Nanobody mutations against the helical face of a DUF433 domain protein

The nanobody covers a largely helical face of its target, where greasy side chains lie among charged ones and loops border the helices. The target is a DUF433 domain-containing protein from the PVC group of bacteria. Nothing here is measured in a laboratory: the structures are computed, and each verdict rests on how a structure prediction model rates the interface.

Target sequence: MKTKTPTPTPHIWLDETGRAWIDDTNIKVIEVVLDKMRPERWTADQIYEAHDHYLSLAQIYAAFAYYYDHQAEFDEEIERQDRMVEEMRAQSLNSPGRQKLRAMGLIP
Starting nanobody sequence: QVQLQESGGGLVQPGGSLRLSCAASGSIFSIPLLGWYRQPPGKQREWVATITRDDELIYADSVKGRFAISRDNAKNTVYLQMNDLKPEDTAVYYCNANRFGDNSWGQGTQVTVSS

The predicted pose of the binder on its target:
């Protein structure tokens, strides 16, 4: 389809919508950022092992570098996904009280 | 994009069980949201269950207590265990991977609950 374009950060490419990808690995930079941000605070070595060496350490560190140079954009996108999960949690907790609030138009 | 292929659907009597599998063409380890949706006859697709990459399990109210989502990262497979099936569970079931707005869908597997 559409080609990706390189960035100044080695291994990091942008698609036509501005999303960052790691080479031809079909892994987005933001997905490695989520690995880093686990409560356990995974290191590059731990991420390397968790991906069964599919990503090189160079690729992982490049993703970190790109993240820190564009942190606000990534953090915004992560927050948007957290909101989506929160909406799923709300549907999972379809209690009588939540049904009443929905019927009153106070929640979606 | 990851390719998804569902299996395990079929015809089952009310009260019965089925286990659906979703084989992915690549690693599912990093995928933020994996889930199951279904499309009942003549209705719109509806959400059934989600497993987050941190293994939080989230279910639609209509299936809570009867269905269980799980995954096996080593086999790149997502499962949906469906117990105590009811006629209203009849639908085409779809596996979904949501990667920050990039949705991948399988082709679906038919589940029919009928006596």
């Amino acid at each position: 389809m559409k080609t990706k374009t390189p960035t100044p950060t080695p291994h990091i490419w942008l698609d036509e919508t501005g999303r960052a990808w790691i080479d031809d690995t079909n892994i987005k930079v933001i997905e490695v950022v989520l690995d880093k941000m686990r409560p356990e605070r995974w290191t590059a070595d731990q991420i390397y092992e968790a991906h069964d060496h599919y990503l090189s350490l160079a690729q992982i560190y490049a993703a970190f570098a790109y993240y820190y140079d564009h942190q606000a954009e990534f953090d915004e996108e992560i927050e948007r996904q957290d909101r989506m999960v929160e909406e799923m949690r709300a549907q999972s907790l379809n209690s009588p009280g939540r049904q009443k609030l929905r019927a009153m138009g106070l929640i979606p | 994009q990851v390719q998804l292929q569902e299996s395990g659907g079929g015809l089952v009597q009310p009260g019965g069980s089925l286990r659906l599998s979703c084989a992915a063409s690549g690693s599912i380890f990093s995928i933020p949201l994996l889930g199951w949706y279904r499309q009942p006859p003549g209705k719109q697709r509806e959400w059934v269950a989600t497993i987050t990459r941190d293994d939080e399990l989230i279910y639609a109210d209509s299936v809570k207590g009867r269905f269980a989502i799980s995954r096996d990262n080593a086999k790149n497979t997502v499962y949906l265990q469906m117990n105590d099936l009811k006629p209203e569970d009849t639908a085409v079931y779809y596996c979904n991977a949501n990667r920050f707005g990039d949705n991948s869908w399988g082709q679906g597997t038919q589940v029919t609950v009928s006596s």

In the starting model, F100 in CDR3 packs into a patch made by target residues I30, L34, E77, I78 and Q81. Beside it, R99 pairs with target E31 and D102 with target R19 and K28. CDR1 places F29 on target W42, A50 and H51. CDR2 spans two regions, with R53 and D54 near target D35 and R38, and E56 and I58 near target M88 and R89. Each trial changes the template, meaning the best design so far, and the template is replaced only when a trial improves on it.

Trial 1 combines the CDR2 mutations T52V and D54T, and the result is predicted to bind more tightly, so it becomes the template. T52 only grazes target V85, whereas V52 packs against it. D54 gives up a salt bridge with target R38, and T54 merely sits near R38 and P39. The likely reason for the gain is that valine offers V85 a greasier surface, although the two mutations are not separated.

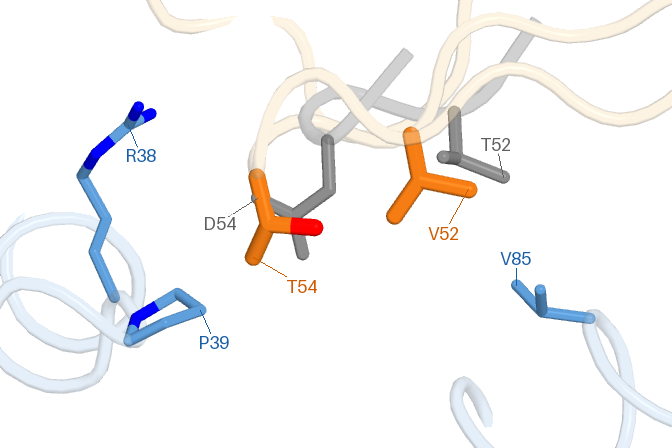
Close-up of T52V and D54T, with the old side chains gray, the new ones orange and target residues R38, P39 and V85 blue. These views use one predicted model apiece and draw its polar contacts as dashes; the text counts only contacts that most of the models share.

Trial 2 pairs R53W in CDR2 with D102G in CDR3, and predicted affinity stays about level; the template is kept. R53 packs on target L34 and forms a salt bridge with D35. W53 keeps the L34 contact and the backbone hydrogen bond to R38 but loses the charge pair. G102 has no side chain to hold target K28, which D102 pairs with. Tryptophan's broad ring may compensate for some of the lost charge pairing.

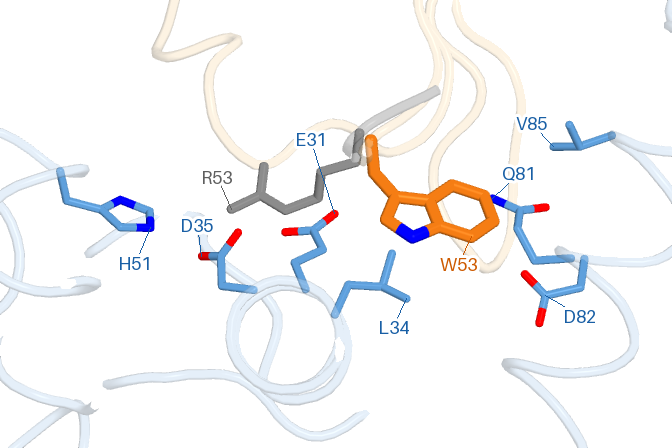
Close-up of R53W, with target residues E31, L34, D35, H51, Q81, D82 and V85.

Trial 3 tests F29M in CDR1 with F100Y in CDR3. The modelled interaction gets much weaker, and the template stands. M29 touches the same three target residues as F29: W42, A50 and H51. Y100 still packs on I30, L34, E77 and Q81, but the backbone hydrogen bond from position 100 to target R19 is gone. Tyrosine's added hydroxyl may sit poorly in this mostly greasy patch, though the contacts hardly account for so large a drop.

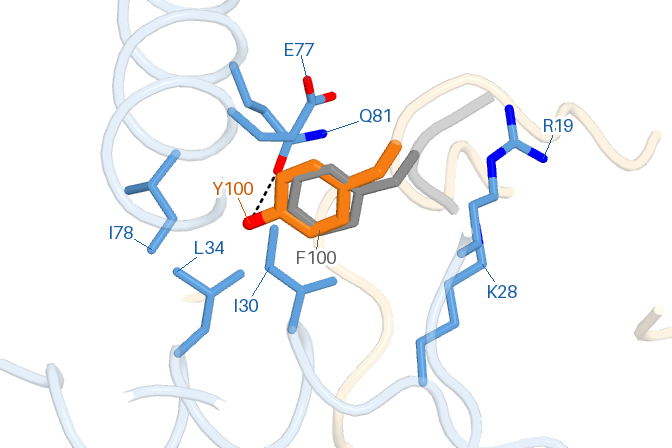
Close-up of F100Y, with target residues R19, K28, I30, L34, E77, I78 and Q81.

Trial 4 introduces S30Y in CDR1 and T54Y in CDR2. This pair is predicted to bind more tightly and becomes the new template. S30 touches only target E31, while Y30 spreads over I27, E31 and H51. T54 has little contact, but Y54 packs on L34, R38 and P39 and its side chain hydrogen-bonds to the backbone of L34. R53 also switches its salt bridge from target D35 to D82. The gain probably reflects the wider surface that two aromatic rings can cover.

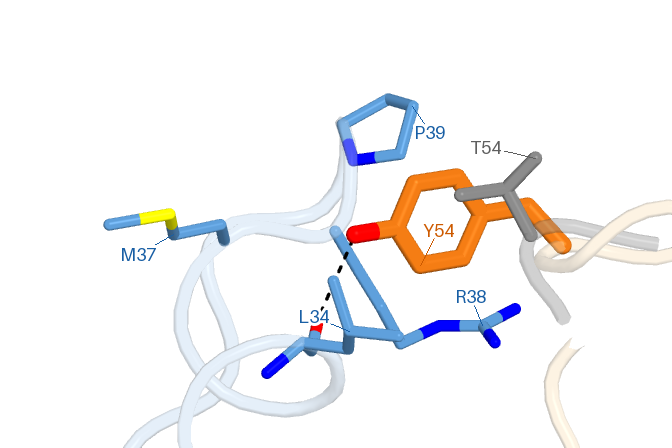
Close-up of T54Y, with target residues L34, M37, R38 and P39.

Trial 5 brings together Y30F in CDR1, E56V in CDR2 and F100H in CDR3, and predicted affinity falls sharply, leaving the template in place. The model cannot place this variant reliably, so its new contacts cannot be read. In the template, Y30 covers I27, E31 and H51, E56 pairs with target R89, and F100 fills its patch. Valine has no charge to offer R89, which may contribute, but the three effects are not separable.

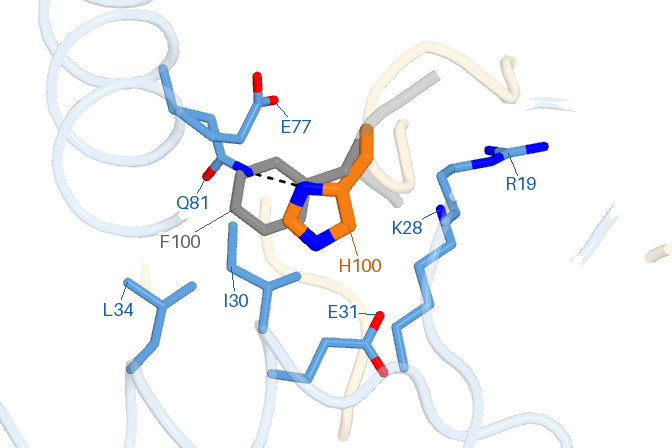
Close-up of F100H, with target residues R19, K28, I30, E31, L34, E77 and Q81.

Trial 6 changes E56D in CDR2 together with R99K and D102Y in CDR3. The variant is predicted to bind far more weakly, and the template does not change. Again the binder has no dependable modelled position. At stake are the salt bridges from E56 to target R89, R99 to E31 and D102 to K28, plus R99's hydrogen bonds to N26 and K28. Aspartate keeps the charge of glutamate but is shorter, so it may not reach R89 as well.

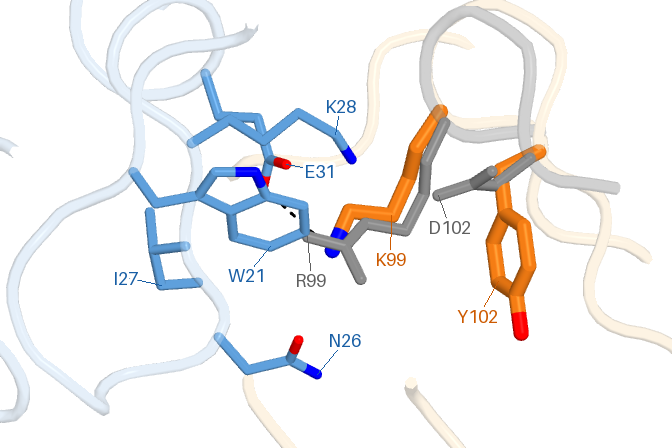
Close-up of R99K and D102Y, with target residues W21, N26, I27, K28 and E31.

Trial 7 carries Y30S, Y54D and R99G, one mutation in each CDR, and the modelled interaction weakens greatly; the template remains. The binder shifts on the target. S30 gains hydrogen bonds to target D35 and H51 but covers less surface, D54 only comes near R38, and G99 loses the bond network to N26, K28 and E31. The loss of two aromatic rings' coverage is a plausible cause.

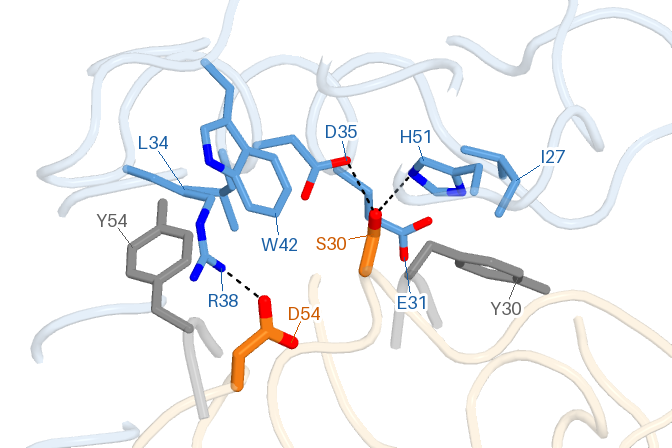
Close-up of Y30S and Y54D, with target residues I27, E31, L34, D35, R38, W42 and H51.

Trial 8 makes two CDR1 mutations, Y30S and L33K, and a large fall in predicted affinity follows, so the template is retained. S30 again exchanges ring contacts with I27 and H51 for hydrogen bonds to D35 and H51. L33 packs on target Q81, while K33 has only loose contact with Q81, M84, V85 and M88. A charged lysine is probably a poor match for the greasy side chains there.

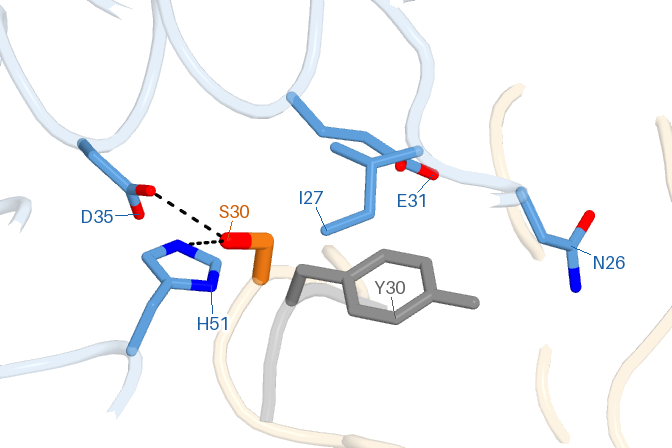
Close-up of Y30S, with target residues N26, I27, E31, D35 and H51.

Trial 9 joins Y30W in CDR1 to R99K and F100Y in CDR3. It is predicted to bind much more weakly, and the template carries on. No trustworthy placement emerges, so the fate of the contacts at I27, H51, E31 and the F100 patch is unknown. F100Y has now appeared in two strongly weakened variants, which fits the idea that a hydroxyl is unwelcome there, but it had company both times.

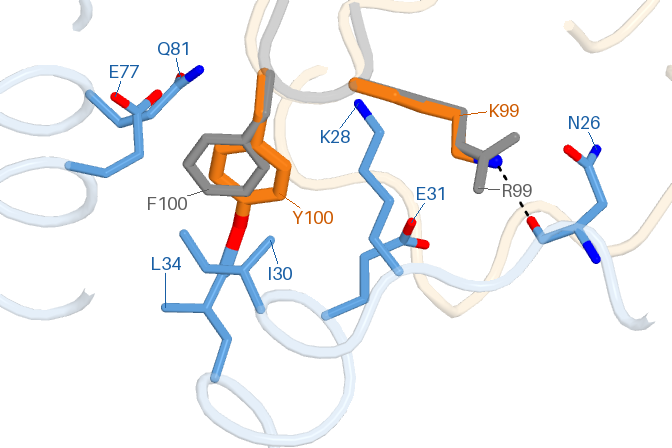
Close-up of F100Y and R99K, with target residues N26, K28, I30, E31, L34, E77 and Q81.

Trial 10 alters neighbouring CDR2 positions with R53L and Y54Q, and the modelled interaction becomes far weaker; the template is unchanged. L53 still packs on target L34 but loses the hydrogen bond to Q81 and the salt bridge with D82. Q54 lies loosely near R38 and H51, without Y54's packing on L34, R38 and P39. The binder also shifts. Glutamine has no ring to cover this surface, a likely part of the loss.

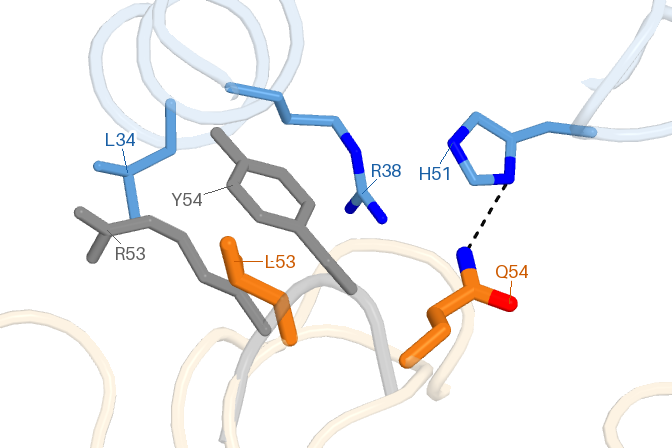
Close-up of Y54Q and R53L, with the old binder laid onto the new pose and target residues L34, R38 and H51.

Trial 11 sets Y54E in CDR2 beside N98H in CDR3. Predicted affinity drops by a large margin, and the template holds. E54 approaches target R38 and W42 without settling firmly on either. H98 gains packing on M84, but R53 loses its salt bridge with D82. It seems that an acid near R38 does not replace the area covered by tyrosine.

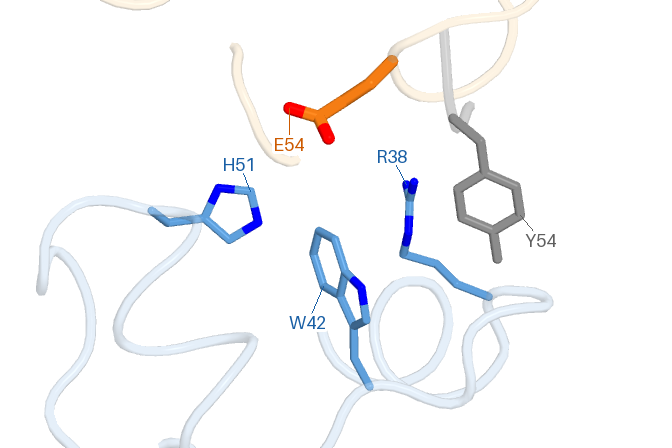
Close-up of Y54E, with the old binder laid onto the new pose and target residues R38, W42 and H51.

Trial 12 merges P32F in CDR1 with F100K and N103T in CDR3, and the outcome is much weaker predicted binding, with the template kept. The model gives no reliable arrangement for the variant. Before the change, P32 packs on target L34, F100 sits among I30, L34, E77 and Q81, and N103 has little contact. Lysine's charge is likely to be costly beside I30 and L34.

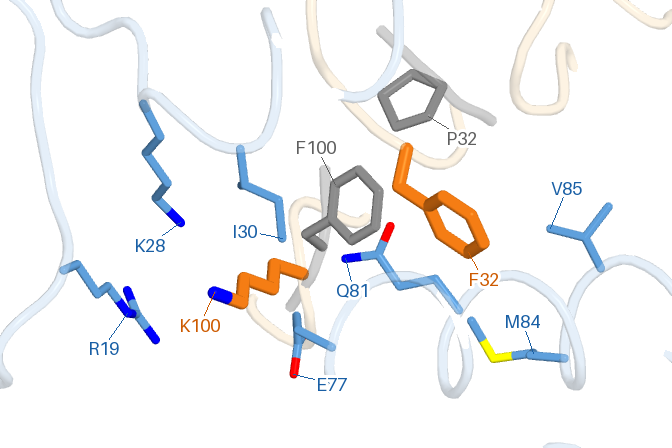
Close-up of F100K and P32F, with target residues R19, K28, I30, E77, Q81, M84 and V85.

Trial 13 couples Y59L at the end of CDR2 with D102Y in CDR3. The variant is predicted to bind more weakly, and the template stays. At position 59 the backbone hydrogen bond merely moves from target Q91 to S92. Y102 trades the salt bridge with K28 for a hydrogen bond to T17 and packing on R19. With the acid gone, R99 lies near K28 with the same charge, which may explain some of the loss.

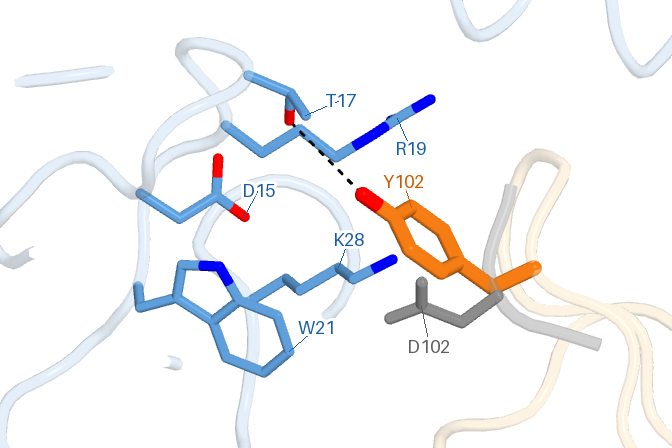
Close-up of D102Y, with target residues D15, T17, R19, W21 and K28.

Trial 14 applies F29Y in CDR1, R53E in CDR2 and R99S in CDR3, and the modelled interaction gets stronger, making this the template. The binder shifts. Y29 leaves W42 and A50 to pack on H51, D52 and Y54, with a hydrogen bond to D52, while binder Y54 moves onto W42, A50 and H51. E53 pairs with target R38, despite lying near the like-charged D82. S99 loses the salt bridge with E31 but hydrogen-bonds to both K28 and E31. Tyrosine's hydroxyl, absent from phenylalanine, may help at D52; the trial does not isolate it.

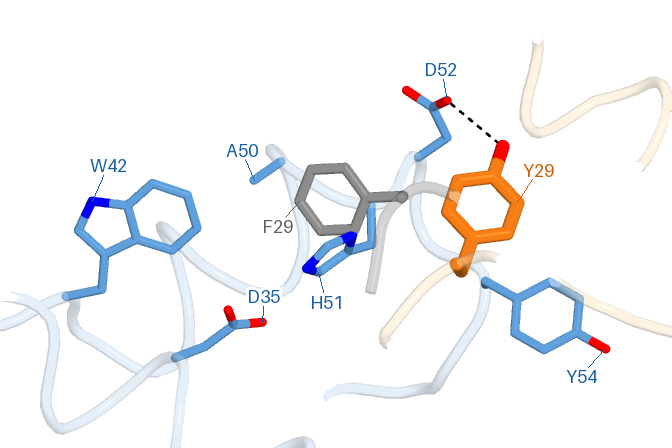
Close-up of F29Y, with target residues D35, W42, A50, H51, D52 and Y54.

Trial 15 takes V52N and Y54W in CDR2 with S99T in CDR3, and predicted affinity falls steeply; the template is not replaced. N52 loses the packing on target V85. W54 turns from W42, A50 and H51 to R38 and P39, and T99 keeps its bonds to K28 but not the one to E31. Polar asparagine is presumably a poor partner for V85.

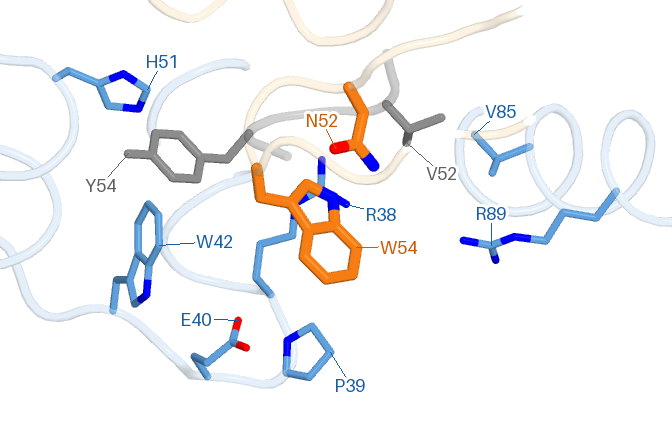
Close-up of Y54W and V52N, with target residues R38, P39, E40, W42, H51, V85 and R89.

Trial 16 links I58T in CDR2 to F100L in CDR3. The pair is predicted to bind far more weakly, so the template persists. The model finds no dependable position for it. In the template, I58 packs on target M88 and R89, and F100 on I30, E31, L34, E77, I78 and Q81. Leucine is greasy but lacks an aromatic ring, which may matter in this patch.

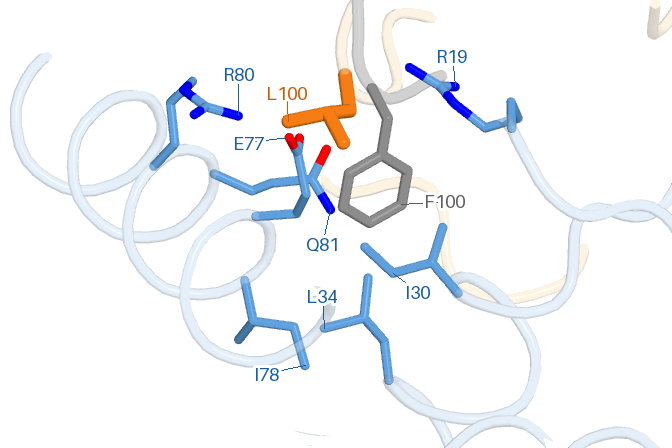
Close-up of F100L, with target residues R19, I30, L34, E77, I78, R80 and Q81.

Trial 17 places E53M in CDR2 alongside S99N in CDR3, and the modelled interaction is greatly weakened, with the template left standing. M53 retains target L34 but cannot pair with R38. N99 keeps its side-chain hydrogen bonds to K28 and E31, though the backbone bond to K28 disappears. The binder shifts and Y29 loses D52. Methionine's lack of charge is one plausible cause.

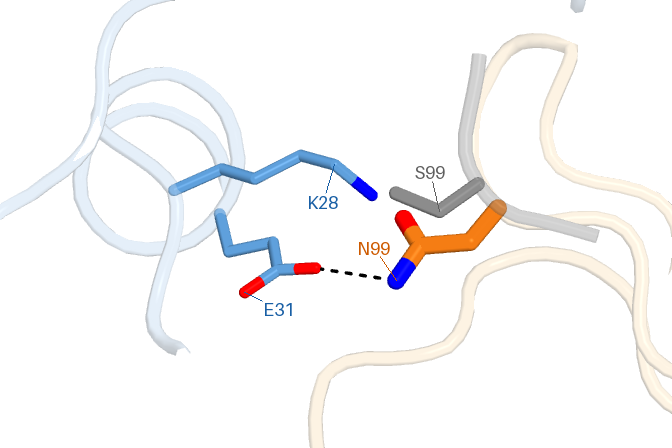
Close-up of S99N, with target residues K28 and E31.

The overall best is the design from trial 14. It differs from the start by F29Y, S30Y, T52V, R53E, D54Y and R99S, and is predicted to bind far more tightly.

Best nanobody sequence: QVQLQESGGGLVQPGGSLRLSCAASGSIYYIPLLGWYRQPPGKQREWVATIVEYDELIYADSVKGRFAISRDNAKNTVYLQMNDLKPEDTAVYYCNANSFGDNSWGQGTQVTVSS

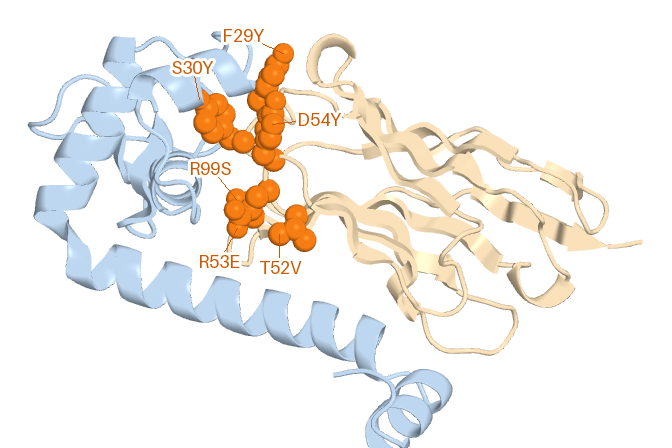
The whole final complex, with the target pale blue, the binder pale orange and the side chains that differ from the start shown as orange spheres.

For this target, the predictions favor phenylalanine at binder position 100, packed among I30, L34, I78 and Q81; tyrosine, histidine, lysine and leucine there all accompany large losses. They favor tyrosine at 29, 30 and 54, covering the surface around I27, W42, H51 and D52. Small or acidic replacements at 30 and 54 go with weaker predictions, and so does tryptophan at either. Valine at 52 suits V85, and leucine at 33 and isoleucine at 58 look worth keeping near the greasy side chains around M88. Glutamate at 56 matches R89, and an acid at 102 matches K28, though glycine there comes with no net change in one pair. Position 53 accepts arginine or glutamate, each with a charge partner, while leucine and methionine coincide with losses. Serine at 99 serves K28 and E31 through hydrogen bonds. What to avoid is charge in the greasy patches, lost aromatic cover and unpaired charges at the rim. Because every trial combines mutations, these remain leanings for each position, not isolated effects.